Researcher: The target is an endonuclease domain-containing protein from Williamsia: MLDRAPSPVTVCAPRGRHGSRLDGVAVVHRDLDPADVVTVDGLPIVSKALAALEASVTHGAGVLDTALQRRMVTLDEVIATNDRYPGRTGAPRASAIIAACATGARSQAERLAHRLLREAGISGWTANAAASGYEGDILFEAARVLVEIDGFAFHSAASDFQRDRTRQNALVAAGWTVLRFTWADLTERPGHVVAMISHALRRAA

The starting minibinder is: MELDKDEEIDRVVIEIEKDDDGESISINVYVLNKNDNPLFAFEIIVSKGKFKEALKDVLEFAEEVLKQ

Co-folded model of the target and the binder:
């Protein structure tokens, strides 16, 4: 349930459990996937990802954009959440909002990365090209080096670097060296990004 | 205010992991200040056959960074 005020706390009783004993809490019966219910102090509530997505449908893409920037949710969490309910009211709008947030952040990161490469005099790359059947952000075909940029700063941790393991393993099996940087790296320490790319290119030559 | 102390590089941590496919190796590199806060972090993913060359690139990067 989305509304124009901060979303109310939605309480769901887990399977095999009788509900929390918190008087004054509104209990809303929804057919929710267990992945969208979290327990806080013994109370089952709607996940942050589902809440942010539903609030965005009601109040606009800025809600989701803010939640992503504040690291309250990740884009992958929101996409997975949206995919669990394809036929619900607002699903097309939710999908459009997610796409806009992802496109804007990715485009900014790509433009910055391209500018850094040009300013450093690094050539021989193509953007958004196929590497062994997979689209890559920046490809150095001759060197077999692929550079990937996360679109959001909160994806800088090592755990996020493992998200696309099947794709990355296929690329490595095809002979690619994959470098992954974050948006924060590009904005805060661009010289390190260029330095590491340069090292990889020299070794491949 | 001496913001430079929080931006001063203290050490580089290199973590090497074998992926579940038994062929891919991930090299995770973290540049840390004295408070263990990351100033820069990236990942290189290569085959076993390219691991030695990739590690040499990382070591050269670390040496350059630690000169600062």
């Amino acid at each position: 349930m989305l509304d124009r005020a901060p979303s109310p706390v939605t309480v769901c009783a887990p399977r095999g459990r009788h509900g929390s004993r918190l008087d004054g809490v509104a209990v809303v019966h929804r057919d929710l996937d267990p992945a969208d219910v979290v327990t806080v102090d013994g109370l089952p509530i709607v996940s942050k990802a589902l809440a942010a997505l539903e609030a965005s449908v009601t109040h606009g893409a800025g809600v989701l954009d803010t939640a992503l920037q504040r690291r309250m949710v990740t884009l992958d969490e929101v996409i997975a959440t949206n995919d669990r309910y394809p036929g619900r009211t607002g699903a097309p709008r939710a999908s459009a909002i997610i796409a806009a947030c992802a496109t804007g952040a990715r485009s900014q990161a790509e433009r910055l990365a391209h500018r850094l490469l040009r300013e450093a005099g690094i050539s021989g790359w193509t953007a958004n090209a196929a590497a062994s059947g997979y689209e890559g952000d920046i490809l150095f075909e001759a060197a077999r080096v692929l550079v990937e940029i996360d679109g959001f700063a909160f994806h800088s941790a090592a755990s996020d670097f493992q998200r696309d393991r099947t794709r990355q393993n296929a690329l490595v099996a095809a002979g690619w060296t994959v470098l992954r940087f974050t948006w924060a790296d590009l904005t805060e320490r661009p010289g390190h990004v260029v330095a590491m790319i340069s090292h990889a290119l020299r070794r491949a030559a | 205010m001496e913001l430079d102390k929080d931006e001063e590089i203290d050490r580089v941590v290199i973590e090497i992991e074998k992926d579940d496919d038994g062929e891919s190796i991930s090299i995770n590199v973290y540049v840390l200040n004295k408070n263990d806060n990351p100033l820069f972090a990236f990942e290189i993913i290569v085959s076993k056959g390219k691991f030695k060359e990739a590690l040499k690139d990382v070591l050269e990067f670390a040496e350059e960074v630690l000169k600062q």

Modeller: Every structure and outcome here is a computed prediction, not a laboratory measurement.

Researcher: What affinity change is expected for I45L? The binder's Ile45, on its third strand, touches target Gln168, Val172, Val178 and Arg180.

Modeller: A large predicted increase, making this the baseline. Leucine keeps the backbone hydrogen bond to target Val178 and rests against Arg165, Gln168 and Val172. Branching farther from the backbone probably suits that helix, though new hydrogen bonds elsewhere may contribute.

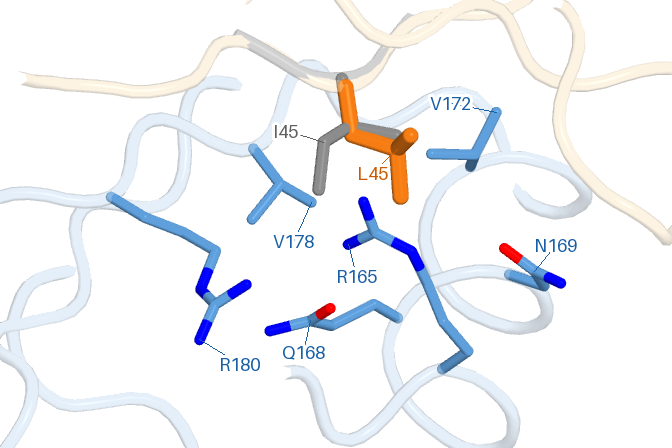
I45L beside target Arg165, Gln168 and Val172, with the old side chain gray, the new one orange and target residues blue. Only one of the repeated predictions is pictured each time, with dashes for its possible hydrogen bonds; a bond that most other predictions lack is treated as absent in the text.

Researcher: Would binding suffer with F42W? This strand phenylalanine lies against target Phe181 and Met196.

Modeller: Yes, predicted binding suffers badly, so Phe42 stays. No reliable bound arrangement emerges; tryptophan may be too bulky for this hydrophobic spot.

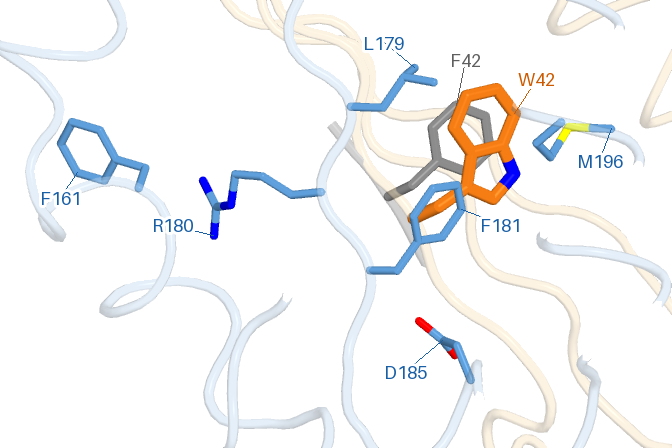
F42W near target Phe181 and Met196.

Researcher: Are D20E, F40M and E53D worth making together? In the binder, loop residue Asp20 has no lasting contact, Phe40 touches target Phe181, Asp185, Arg189, His192 and Val193, and helical Glu53 meets target Arg203.

Modeller: Probably, yes. A gain is predicted, and all three enter the baseline. Their partners stay the same, while binder Ile44 reaches target Met196 and binder Glu60 pairs with target Arg203. Flexible methionine might let the interface settle, but no single mutation can take the credit.

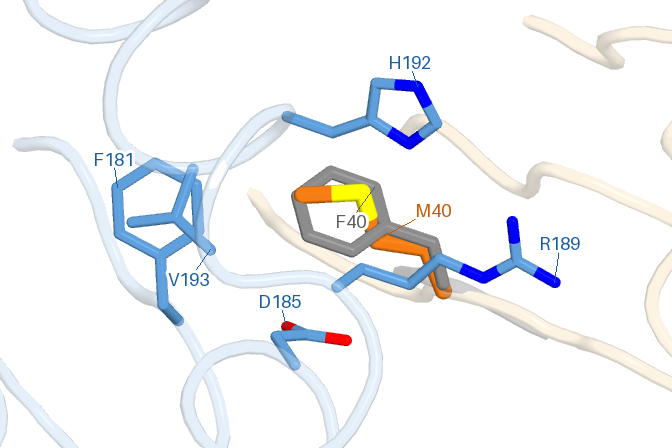
F40M among target Phe181, His192 and Val193.

Researcher: Do E7S, D21Q and E43M improve complementarity? Binder loop residues Glu7 and Asp21 hydrogen-bond to target Arg189 and Asn169 respectively, and strand residue Glu43 forms salt bridges with target Arg165 and Arg180.

Modeller: No, modelled binding worsens, and the baseline stands. Ser7 keeps the backbone bond, but Gln21 only grazes the target and Met43 loses both salt bridges. Removing an acid beside two arginines plausibly contributes.

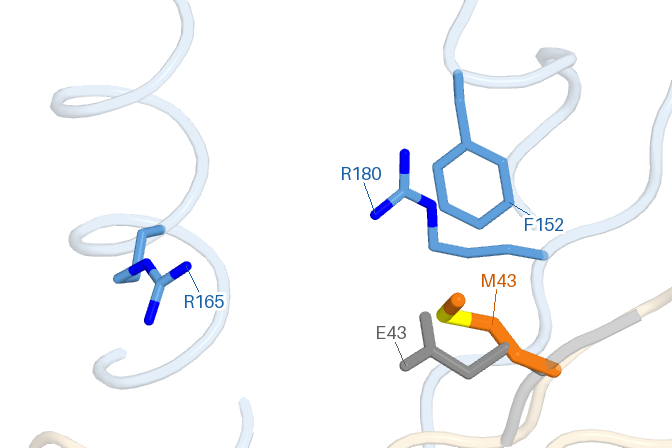
E43M near target Arg165 and Arg180.

Researcher: Rate S24Y, M40F and D53E together: helps, hurts or neutral? Ser24, on the binder's second strand, hydrogen-bonds to target Asn169. The others are reversions, facing the target's Phe181 patch and Arg203.

Modeller: Hurts, in the prediction, so none is kept. Tyr24 spreads over target Gln168, Asn169 and Val172, Phe40 keeps methionine's partners, and Glu53 hardly reaches target Arg203. Binder Ile44 also loses target Met196, suggesting that the larger side chains shift the fit.

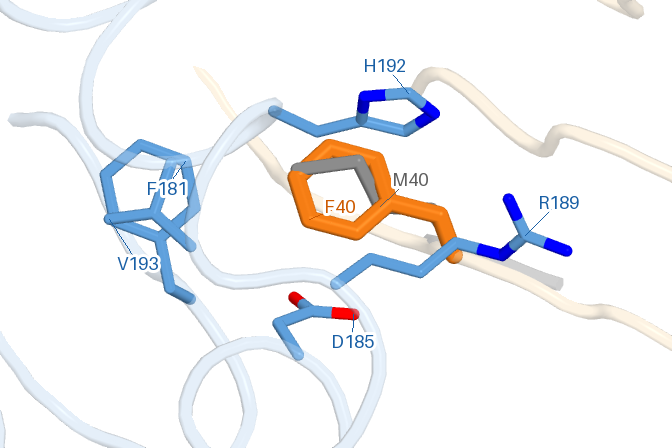
M40F among target Phe181, His192 and Val193.

Researcher: Would A41P disrupt binding? The backbone of this strand alanine hydrogen-bonds to target Asp185.

Modeller: Yes, predicted binding weakens, and Ala41 stays. Proline only brushes target Thr182 and Asp185. It has no backbone amide hydrogen to donate, which may matter in this baseline, though that doesn't make the bond essential.

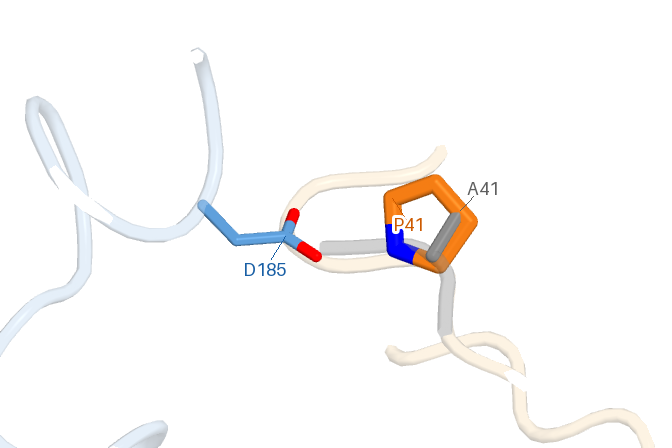
A41P beside target Asp185.

Researcher: What affinity change is expected for M40L, I44S and Q68Y? Met40 covers the target's Phe181 patch, Ile44 touches target Leu179 and Met196, and terminal Gln68 hydrogen-bonds to target His192.

Modeller: A large predicted decrease, so all are dropped. The complex is too uncertain to assign contacts. Small, polar serine probably gives up hydrophobic packing, but the other mutations could share the blame.

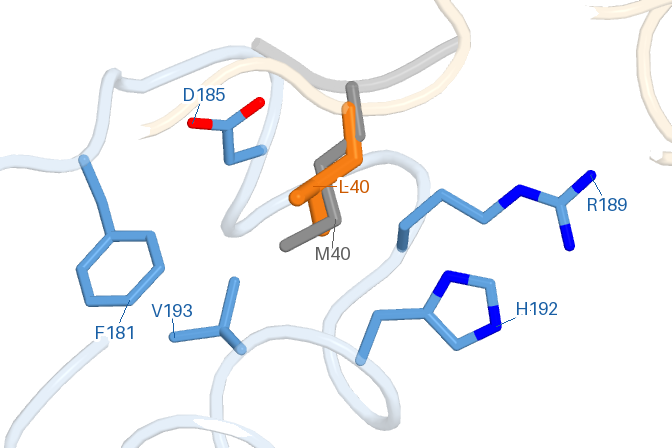
M40L near target Phe181, Arg189 and Val193.

Researcher: Would binding suffer with L3F? Leu3 sits in the binder's opening loop, without a persistent target contact.

Modeller: No, it is predicted to hold steady. Phenylalanine finds no regular partner either, which likely explains it. The baseline is unchanged.

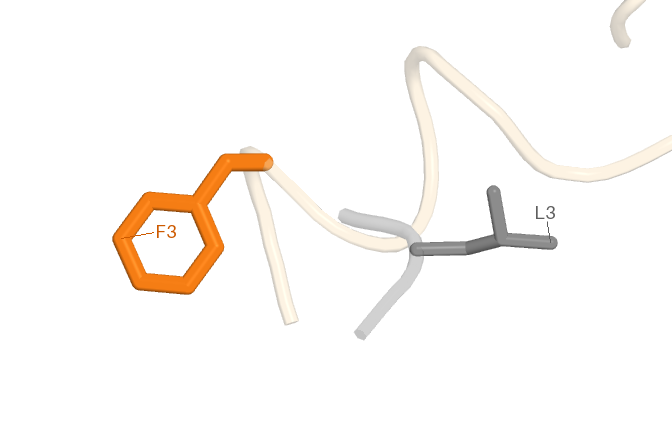
L3F, with the old binder overlaid on the new pose and no target residue close enough to draw.

Researcher: Are E7S, L45Q and V46M worth it? Glu7 has its backbone bond to target Arg189, Leu45 lies against the target's Arg165 helix, and Val46 touches target Thr177.

Modeller: Probably not; binding is predicted to fall sharply, so the baseline stands. Ser7 and Gln45 keep their backbone bonds, but Gln45 loses target Arg165 and Met46 merely skims the surface around target Thr177. Poorer hydrophobic packing at this end of the strand is a likely cause.

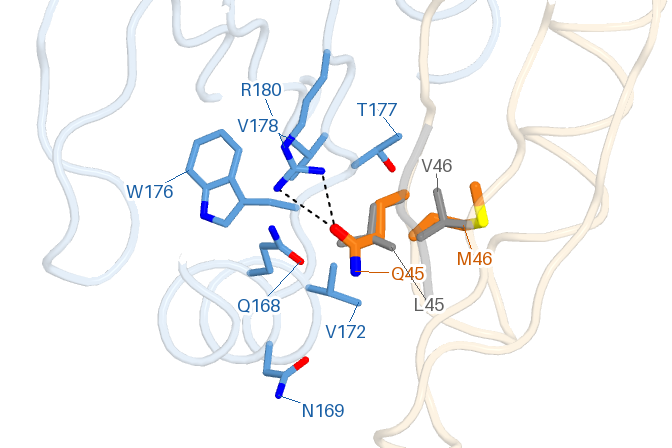
L45Q and V46M near target Gln168, Val172 and Thr177.

Researcher: Does L3Q, replacing that same unengaged loop leucine, improve complementarity?

Modeller: No, computed binding is about the same, and Leu3 stays. Glutamine also makes no lasting contact, so the position seems to lie outside the interface.

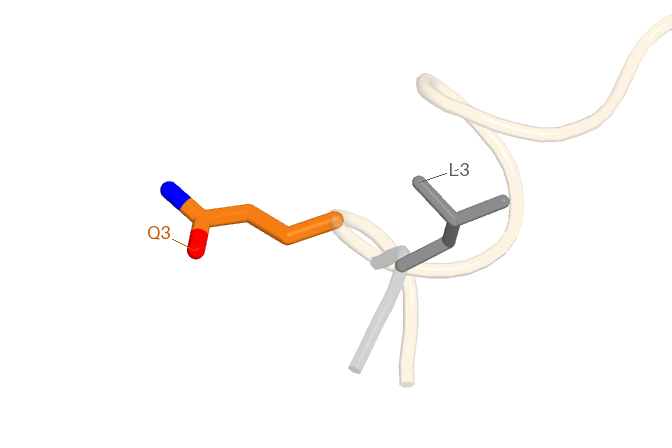
L3Q, with the old binder superposed on the new pose and no target residue within drawing range.

Researcher: Does E7Q help, hurt or do neither? Glu7 holds target Arg189 through a backbone hydrogen bond.

Modeller: It is predicted to be neutral and isn't adopted. Glutamine keeps that bond and adds another to the same arginine, suggesting the negative charge is dispensable.

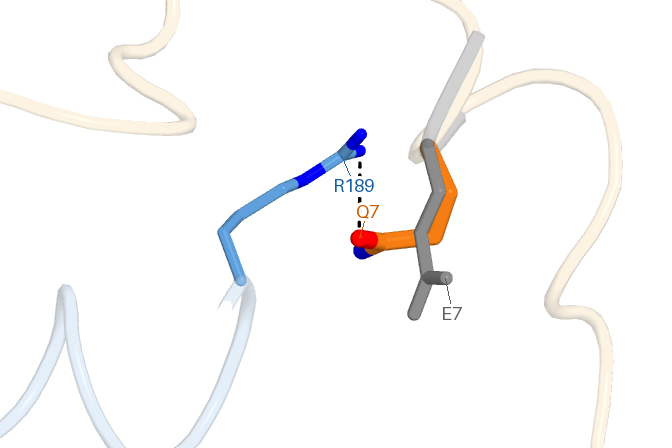
E7Q beside target Arg189.

Researcher: Would E7A, D19N and E43T disrupt binding? Glu7 bonds to target Arg189, loop residue Asp19 engages target Arg165 and Asn169, and Glu43 pairs with target Arg165 and Arg180.

Modeller: Yes, modelled binding declines, so none is kept. The backbone bonds survive, but Asn19 disengages and Thr43 forms no salt bridges. Binder Glu20 picks up target Arg165, apparently too little to offset the lost acids and reduced packing by binder Leu45.

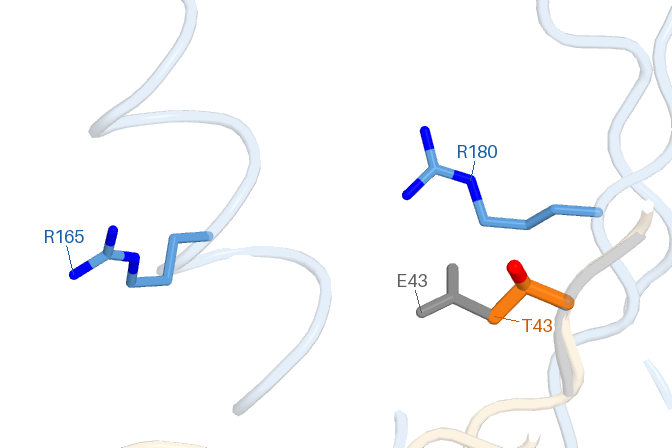
E43T near target Arg165 and Arg180.

Researcher: What affinity change is expected for D57A? Asp57, on the binder's helix, touches target His199 and forms a salt bridge with target Arg203.

Modeller: A predicted increase, and D57A joins the baseline. Alanine touches both residues without the salt bridge, and binder Val58 now reaches target Met196. A small, helix-favoring residue may allow closer packing and avoid the cost of partly burying a charge.

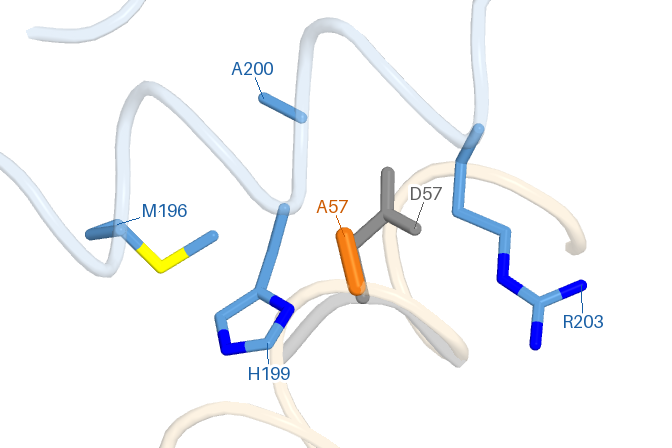
D57A near target Met196, His199 and Arg203.

Researcher: Would binding suffer with A41P on this baseline? Ala41 still has its backbone bond to target Asp185.

Modeller: No, this time it is predicted to hold steady, though Ala41 is retained. Proline again just grazes target Thr182 and Asp185, so the contacts don't explain the different outcome.

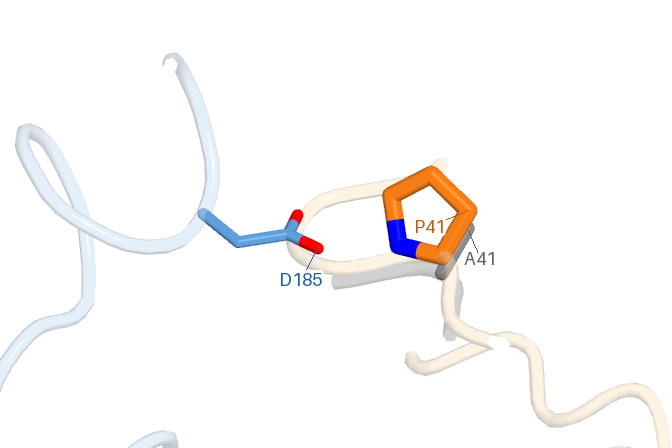
A41P next to target Asp185.

Researcher: Is D21N worth making? Asp21 rests against target Asn169 and hydrogen-bonds to it.

Modeller: Not for binding; no real change is expected, and the baseline stays. Asn21 loses its hold, and binder Glu43 and Leu45 both lose target Arg165. Those contacts therefore seem dispensable here, a caution against explaining earlier steps by them alone.

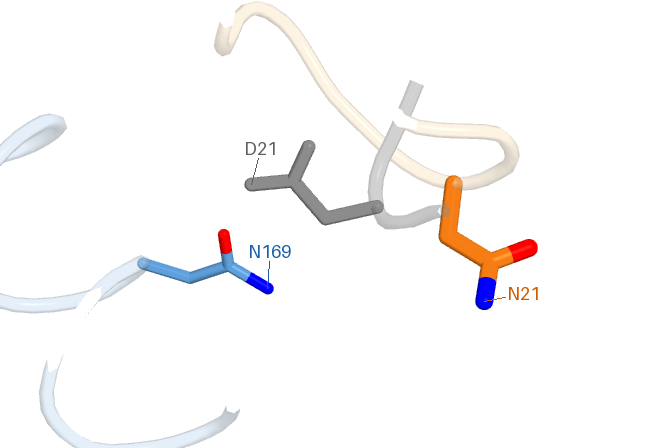
D21N beside target Asn169.

Researcher: Do E7P, L39H and L45F improve complementarity? Glu7 and strand residue Leu39 both contact target Arg189, while Leu45 touches target Arg165, Gln168 and Val172.

Modeller: No, predicted binding worsens, and they are dropped. His39 keeps its contact, Pro7 disengages, and Phe45 trades target Arg165 and Val172 for Val178 and Arg180. The ring may fit poorly, but its effect can't be separated from the others.

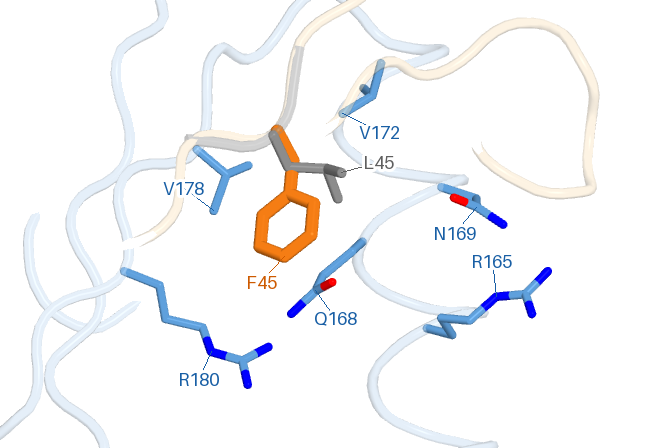
L45F among target Gln168, Val172, Val178 and Arg180.

Researcher: Which design is best overall?

Modeller: The one carrying D20E, F40M, I45L, E53D and D57A. It has a confidently modelled interface and is predicted to bind far better than the start: MELDKDEEIDRVVIEIEKDEDGESISINVYVLNKNDNPLMAFEILVSKGKFKDALKAVLEFAEEVLKQ

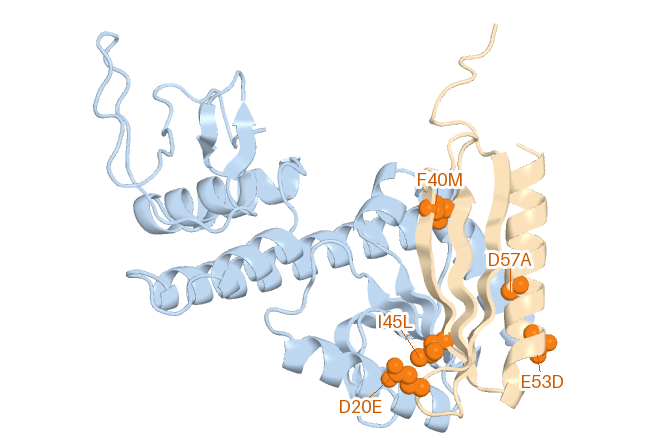
The final complex, with the target pale blue, the binder pale orange and side chains that differ from the start as orange spheres.

Researcher: What does this target want from a binder?

Modeller: The predictions favor a strand that pairs its backbone with target Val178 and Arg180 and carries well-sized hydrophobic side chains. Binder Leu45 has the clearest support, along with phenylalanine over tryptophan at 42. Evidence for its Met40, Ile44 and Val46 comes only from combined mutations, as does that for acids at 19 and 43 near the target's arginines. On the binder's helix, alanine is favored over aspartate at 57, facing target His199 and Arg203.

Binder position 3 appears tolerant, and 7 and 21 can each lose their charge. The predictions argue against extra bulk at 42 and, less directly, polar residues at 44 or 45 and a ring at 45. Proline at 41 offers no predicted gain and can carry a cost.